# Mutating a minibinder against Rhizobium ADP-ribose pyrophosphatase

The target was ADP-ribose pyrophosphatase from Rhizobium.

Target sequence: MSEGIFQALIRQYPDARLTTADQPLPEADFETQKHKHFSRRALGGAIGIIHSARGQIVLAKRSGMHAGWSLPGGTVEEGEDFSAAFRREIREEIGVSLDLVDLIEVERKKFISPQGESFDFLLAVFEARMREEELPGPTDDAIAEGLEIALFYPADIPSEMILGDRRKLTHHLKTS

Starting binder sequence: MITLDLKDEKERNLYKAEIKFGSKKIPAYLYIGDDNIVELYPEDEDEEEEYLELIVKLIFAILKIKKEGKDFEDIEEYLD

Backbone model:
Amino acid sequence: MSEGIFQALIRQYPDARLTTADQPLPEADFETQKHKHFSRRALGGAIGIIHSARGQIVLAKRSGMHAGWSLPGGTVEEGEDFSAAFRREIREEIGVSLDLVDLIEVERKKFISPQGESFDFLLAVFEARMREEELPGPTDDAIAEGLEIALFYPADIPSEMILGDRRKLTHHLKTS
Amino acid sequence: MITLDLKDEKERNLYKAEIKFGSKKIPAYLYIGDDNIVELYPEDEDEEEEYLELIVKLIFAILKIKKEGKDFEDIEEYLD
Repeated sequence: MSEGIFQALIRQYPDARLTTADQPLPEADFETQKHKHFSRRALGGAIGIIHSARGQIVLAKRSGMHAGWSLPGGTVEEGEDFSAAFRREIREEIGVSLDLVDLIEVERKKFISPQGESFDFLLAVFEARMREEELPGPTDDAIAEGLEIALFYPADIPSEMILGDRRKLTHHLKTS
Repeated sequence: MITLDLKDEKERNLYKAEIKFGSKKIPAYLYIGDDNIVELYPEDEDEEEEYLELIVKLIFAILKIKKEGKDFEDIEEYLD
């Protein structure tokens, strides 16, 4: 299943950087991710580096697993196009419209249990510009989820940013 | 021998680290979340790819040390 989706993405976006990451998880967390992926039929994730008109980057601060600042986005549902999922999640959580620039990275993340069981999770990373000049106030979905949204200049990226997402952002800014 | 030497707690949950393996010293960044997530990345992406299996083993060891409230100096006891 994921291989066919992966090949479709790289055919559509041949210049996207292809990366891999192994993510060991404790058994309970692994089973949670496995249930989400296989029982809820999630195709993967779509996140992005979103620029404001003033050159700032949109970040989201989540609670629970992966607490800290991260690249905003969400789950790609069964039957959903990755770019459409990204636009939908950003509208729901942040309340802005996007001009998509490119798909800049496709990461094949392998979740690994302590017993060596694994499965792949595809993560698409988009570059986009928000059309609105400023963030609207919190959306109903952001309030319900306890999600904080803020703008940061590249020189002021917060220290609590999840390391995997920070590496993606830093790499993109260095090479663009 | 594999040691993880935490050099600096720059900010909450983020550490500079050094993986020592034989005569090799691999500088890295380590994120230890308040949840059950640990991320370990060598500063050099080529070393990340070269030592991928070791990195996975180290992350599981760190997770176990964290769960037990032990010191990272004991990391070799938690490998394999």

All structures and outcomes below were predicted by computation, and none was measured in an experiment.

## N36M and F60V

The N36M/F60V mutant's predicted affinity was far lower than that of its parent, the starting design. In the parent, loop residue N36 hydrogen-bonded to target D29, while F60 on helix 1 lay against target P24, I112, S113 and P114. The mutant could not be placed reliably. Losing the amide, shrinking the aromatic side chain, or both may have been responsible.

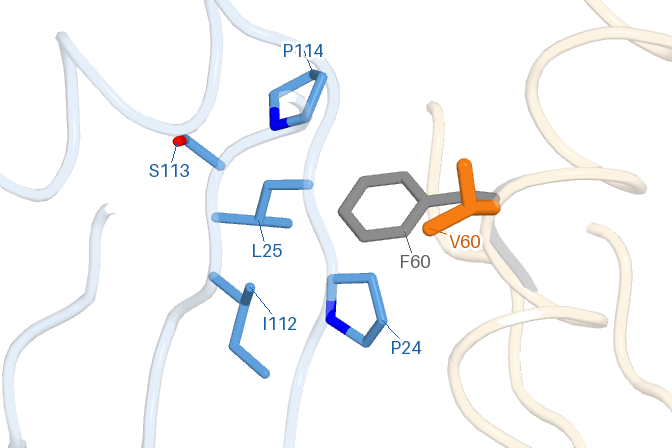
F60V, laid onto the parent's pose, with the old side chain gray, the new one orange, and target P24, I112, S113 and P114 blue. Only one of the repeated predictions is pictured each time, with dashes for its possible hydrogen bonds; the text counts only contacts that most of the models share.

## E11D and E39Q

Scoring placed E11D/E39Q about level with the parent. In a binder loop, D11 kept the contact with target S159 and added a hydrogen bond. On strand 4, Q39 bonded to the backbone of target L163 as well as G164, suggesting that position 39 did not need a charge. Binder E45 also gained a salt bridge to target R17, but the extra bonds brought no net benefit, and the parent stayed.

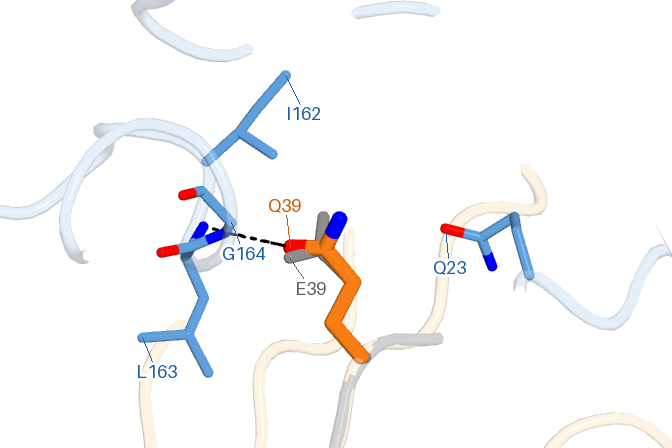
E39Q beside target Q23, I162, L163 and G164.

## E39A and V56W

With E39A and V56W introduced, the predicted verdict for binding was severe impairment. No dependable pose emerged. Alanine could not supply E39's hydrogen bond to the backbone of target G164. On helix 1, V56 had fitted against target D22, P24 and I112, where tryptophan may have been too bulky.

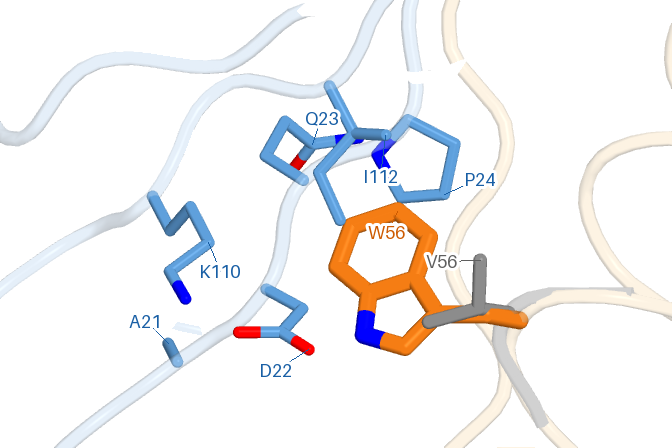
V56W, overlaid on the parent's pose, with target D22, P24 and I112.

## E39D and E45T

The E39D/E45T mutant's modelled engagement with the target faded sharply, and its placement was uncertain. Aspartate kept the charge of binder E39 but, being one carbon shorter, perhaps could not reach the backbone of target G164. On helix 1, E45 had only grazed target R167, though its replacement may also have mattered.

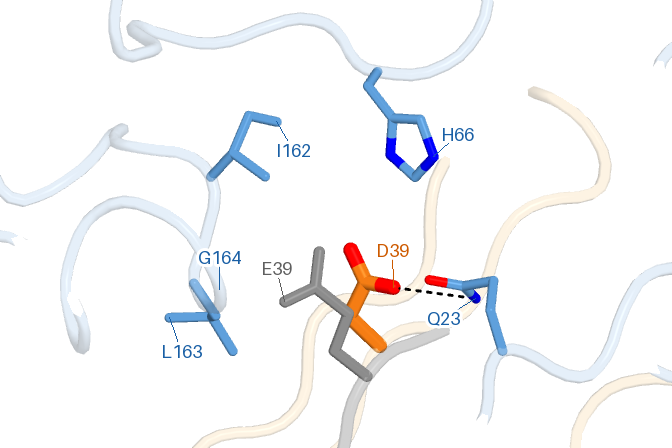
E39D near target Q23, L163 and G164.

## V38S and E45V

V38S/E45V was scored, and the verdict was a large loss, with no credible bound arrangement. Binder loop residue V38 had bonded to target Q23 through its backbone, which serine could also do, and binder E45 had hardly met the target. The contacts therefore did not explain the result.

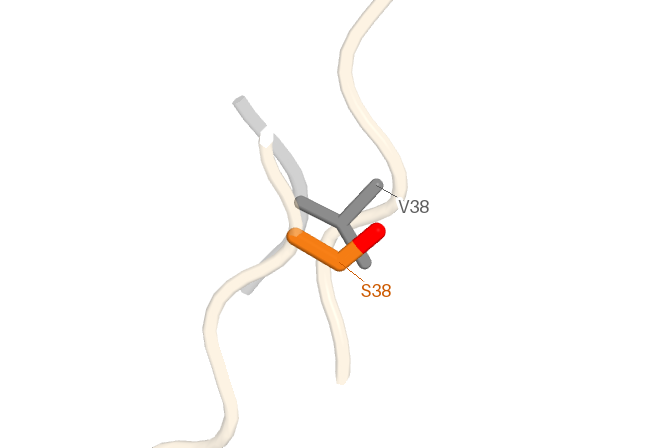
V38S, with no target residue close enough to be drawn.

## D35N and L63F

The D35N/L63F mutant's affinity was predicted to be higher than the parent's. In the binder loop, D35 had rested on target M65 and H66, whereas N35 hydrogen-bonded to the M65 backbone. On helix 1, L63 had reached only target P26, while F63 covered P24, L25 and P26. Aromatic rings stack well on prolines, and asparagine offers a donor that aspartate lacks, so either mutation could have helped. This mutant became the parent.

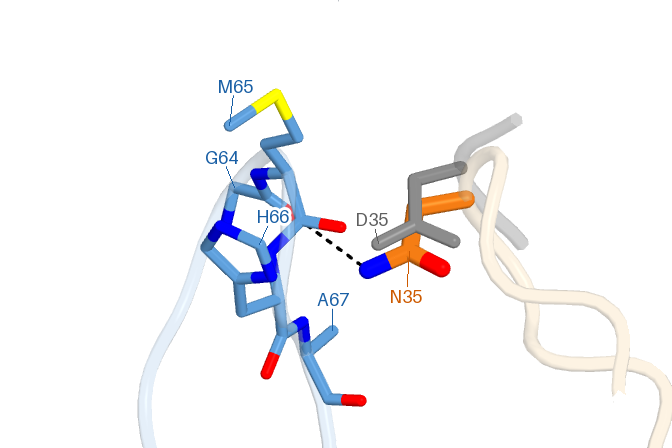
D35N alongside target G64, M65, H66 and A67.

## R12G and L52S

Scoring put R12G/L52S above the parent. Binder loop residue R12 had leaned on target E160, and L52 on helix 1 had touched target D22. Both contacts largely disappeared, leaving no obvious source for the gain. Possibly glycine relaxed the loop, or serine suited the acidic surroundings better than leucine. Both mutations were carried forward.

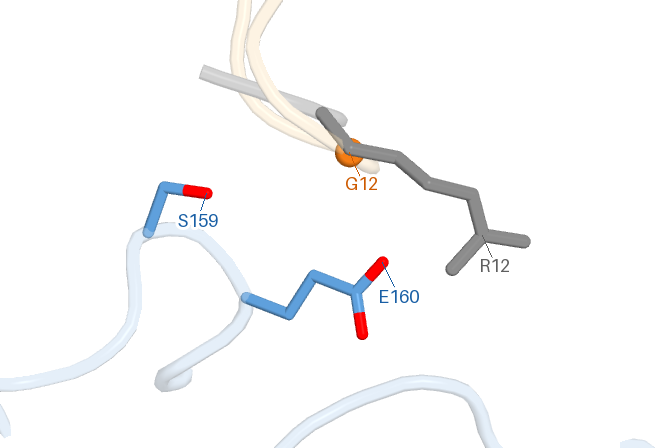
R12G next to target S159 and E160.

## N13E and N36D

Once N13E and N36D were introduced, the computed verdict for binding was impairment. Binder loop position 13 stayed at the fringe of the interface. Binder D36 still touched target P26, but the hydrogen bond to target D29 gave way to two negative charges close together. Repulsion was a plausible cause, although N13E was not tested separately.

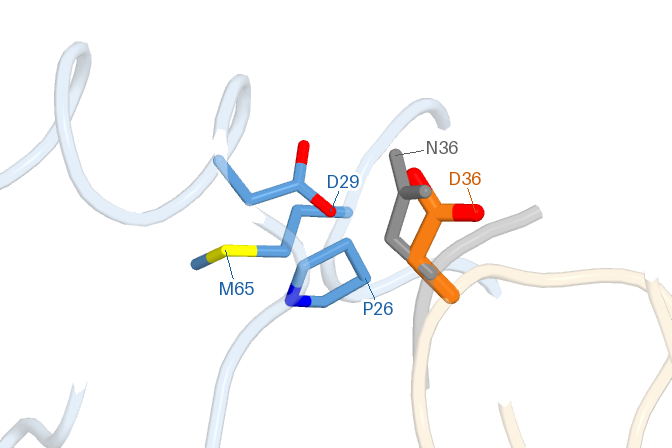
N36D with target P26, D29 and M65.

## G12E and E48S

The G12E/E48S mutant's predicted engagement fell steeply. Binder E12 brought a negative charge near target E160, and S48 on helix 1 gave up the salt bridge to target R167. Both changes looked electrostatically unfavorable. Binder N35 also lost its packing against target M65, and a new salt bridge from binder E11 to target R166 did not compensate.

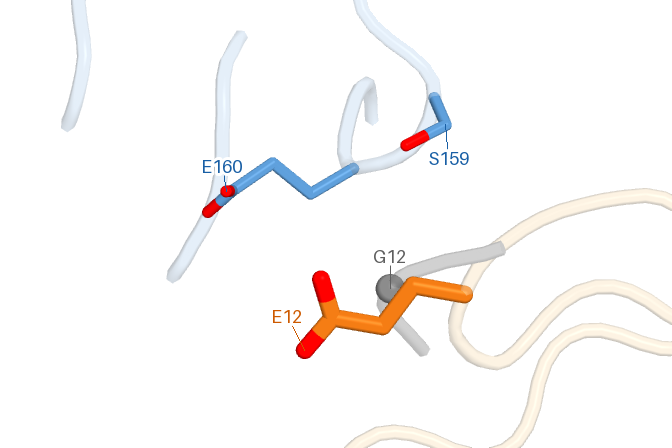
G12E near target S159 and E160.

## Y31M and N35L

Y31M/N35L was scored, with a roughly neutral verdict. On strand 3, Y31 had bonded to the backbone of target A67 and touched I162 and L163; M31 lay against target E160 and L163 without that bond. Binder L35 only brushed target M65 and H66. Neither original side chain appeared indispensable, but the parent was retained.

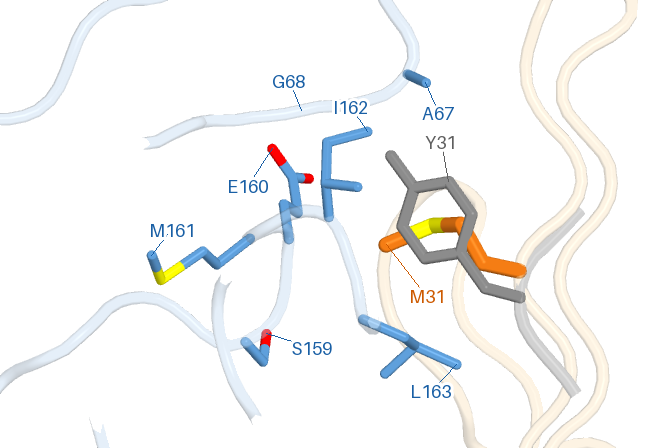
Y31M among target A67, E160, I162 and L163.

## L30D and E39K

The computed affinity of L30D/E39K was far below the parent's. Binder E39 had bonded to the backbone of target L163 and G164, whereas K39 lay against target Q23, perhaps because lysine cannot accept hydrogen bonds from backbone NH groups. Binder Y31 also lost its packing on target L163, and binder N36 its bond to target D29. L30 had scarcely touched the target, but a charge there may have disturbed strand 3.

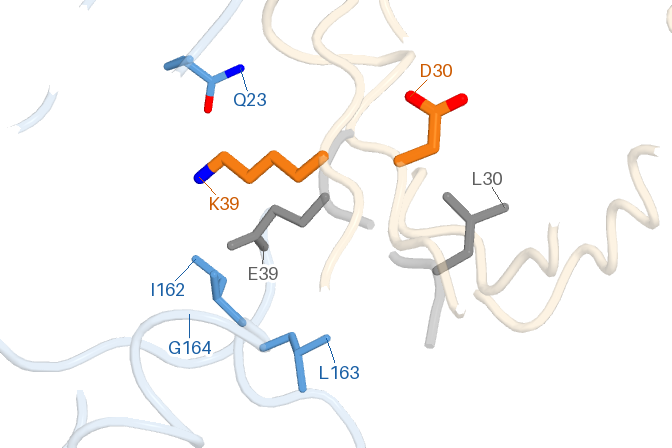
E39K and L30D with target Q23, I162, L163 and G164.

## D34M and Y41D

Scoring ranked D34M/Y41D below the parent. On strand 4, Y41 had spread across target L163, G164 and R167. D41 kept the L163 contact and formed a salt bridge to R167, while binder loop residue M34 settled on target A67. Binder E11 and L14 also gained contacts with target S159. The ring's broad packing may have been worth more than all these additions.

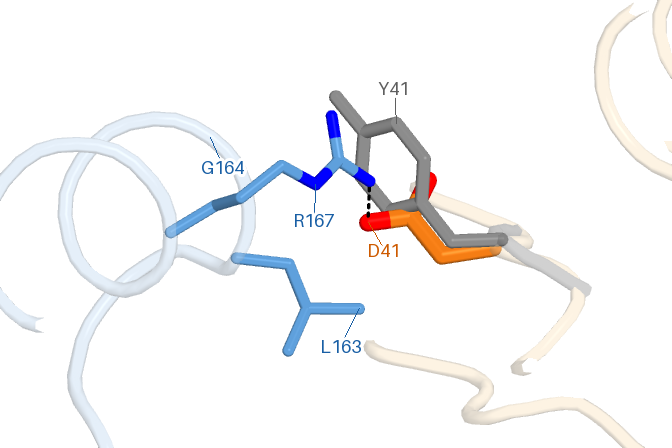
Y41D beside target L163, G164 and R167.

## V56E and F63E

Introducing V56E and F63E severely impaired predicted binding and left no trustworthy pose. Binder V56 had met target D22, P24 and I112, and binder F63 had covered target P24 to P26. Burying two carboxylates on this mostly nonpolar surface was probably costly, particularly next to the acidic D22.

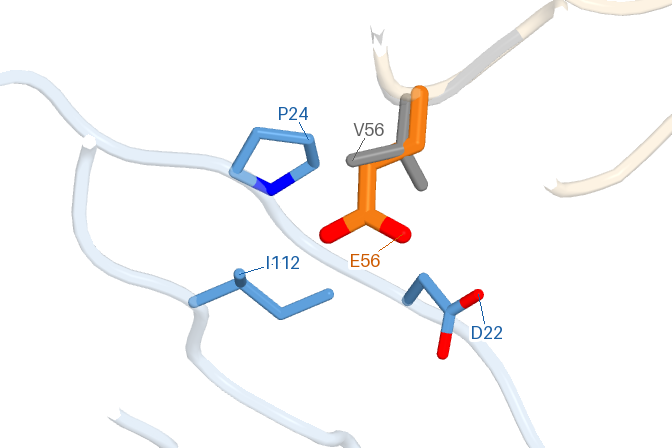
V56E, superimposed on the parent's pose, with target D22, P24 and I112.

## F60S and F63S

The F60S/F63S mutant's expected engagement weakened greatly, and the model could not settle on a complex. The two binder rings had together covered target P24 to P26 and I112 to P114. Serine added no charge, so the likely problem was lost hydrophobic bulk, perhaps along with a less stable helix.

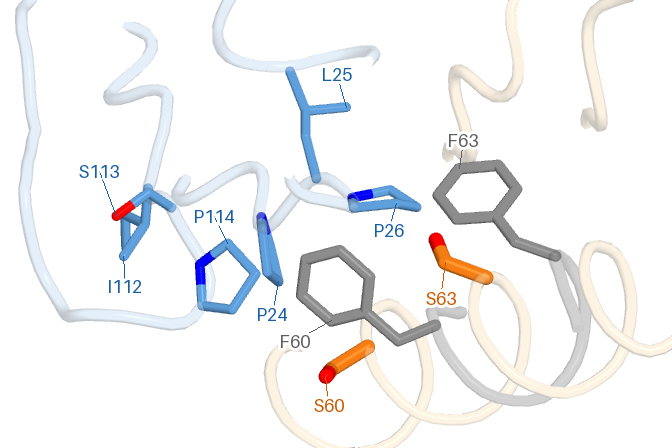
F60S and F63S with target P24, L25, P26, I112, S113 and P114.

## G12K and D34T

G12K/D34T was scored, and the verdict was a loss. Binder K12 formed a salt bridge to target E160, while binder T34 lost a marginal contact with target A67. Glycine at position 12 had now outranked arginine, glutamate and lysine, always with a second mutation involved. This suggested that loop shape mattered more there than charge pairing.

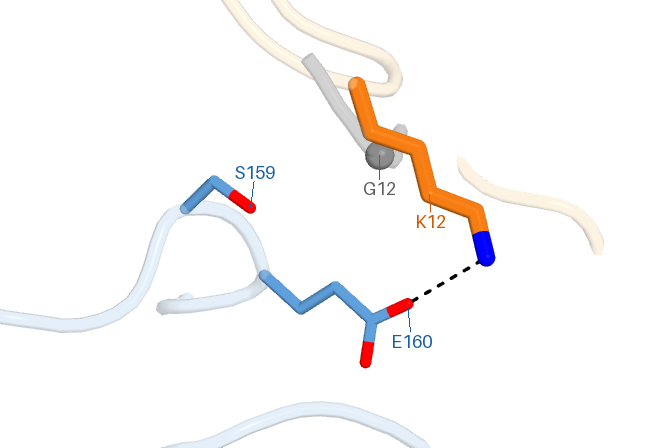
G12K beside target S159 and E160.

## Y31Q and E48D

The Y31Q/E48D mutant's modelled affinity exceeded the parent's. Binder Q31 exchanged tyrosine's bond to target A67 for bonds to the backbone of target M161 and L163, plausibly because an amide can both donate and accept. Binder D48 preserved the salt bridge to target R167.

Nearby, binder Y29 gained packing against target L163, the binder's P42 backbone bonded to target R167, and binder E45 bonded to target H171, although binder E39 lost its bond to L163. Either mutation could have driven this adjustment, and both were carried forward.

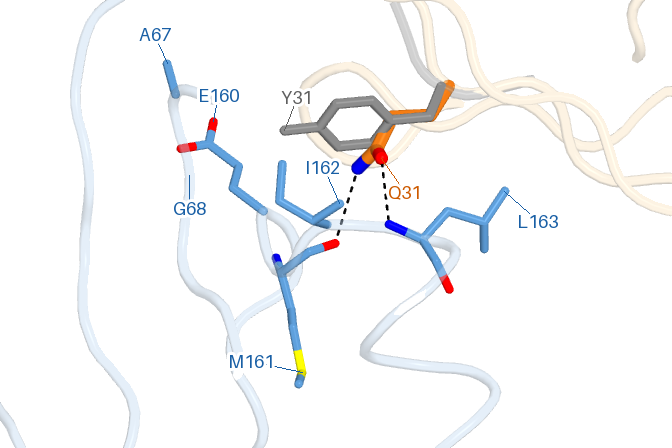
Y31Q with target A67, M161, I162 and L163.

## Q31H and E45S

Scoring placed Q31H/E45S below the new parent. Binder H31 still touched target L163 but lost both backbone bonds, perhaps because its ring could not match glutamine's geometry. Binder S45 gave up a salt bridge to target R17 and a hydrogen bond to target H171. Either loss may have outweighed binder E39's regained contacts with target I162 and L163, and the parent was kept.

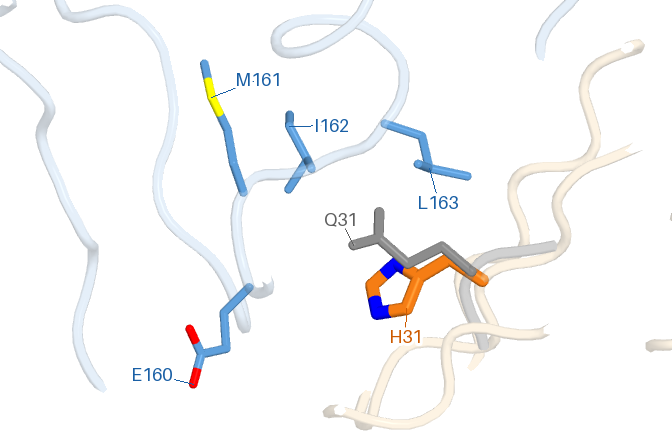
Q31H near target E160, M161, I162 and L163.

## The final design

The best design carried R12G, Y31Q, D35N, E48D, L52S and L63F, and was predicted to bind far better than the start.

Final sequence: MITLDLKDEKEGNLYKAEIKFGSKKIPAYLQIGDNNIVELYPEDEDEDEEYSELIVKLIFAIFKIKKEGKDFEDIEEYLD

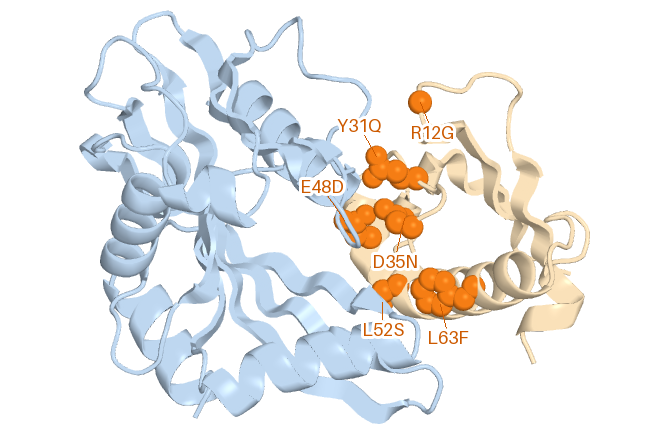
The final complex, with the target pale blue, the binder pale orange, and side chains that differ from the start as orange spheres.

## What this target wants from a binder

Because mutations came in pairs, preferences at single positions remained inferences. The predictions favored a hydrophobic face on binder helix 1, with compact V56, I59 and aromatic F60 and F63 covering the target's proline-rich patch at P24 to P26 and I112 to P114.

Along target M161 to G164, they favored side chains able to hydrogen-bond to backbone: glutamine at binder position 31 and glutamate or glutamine at 39, with binder L14, Y29 and Y41 packed around target L163. At the edges, they favored binder N36 facing target D29, an acid at binder position 48 for target R167, binder E45 for target R17 and H171, and glycine at binder position 12.

The predictions disfavored mutants that shrank, charged or overfilled the helix's hydrophobic face, put a short or positive side chain at binder position 39, removed the ring at 41, or set acids beside target D29 or E160. An added salt bridge or hydrogen bond did not by itself assure a better design.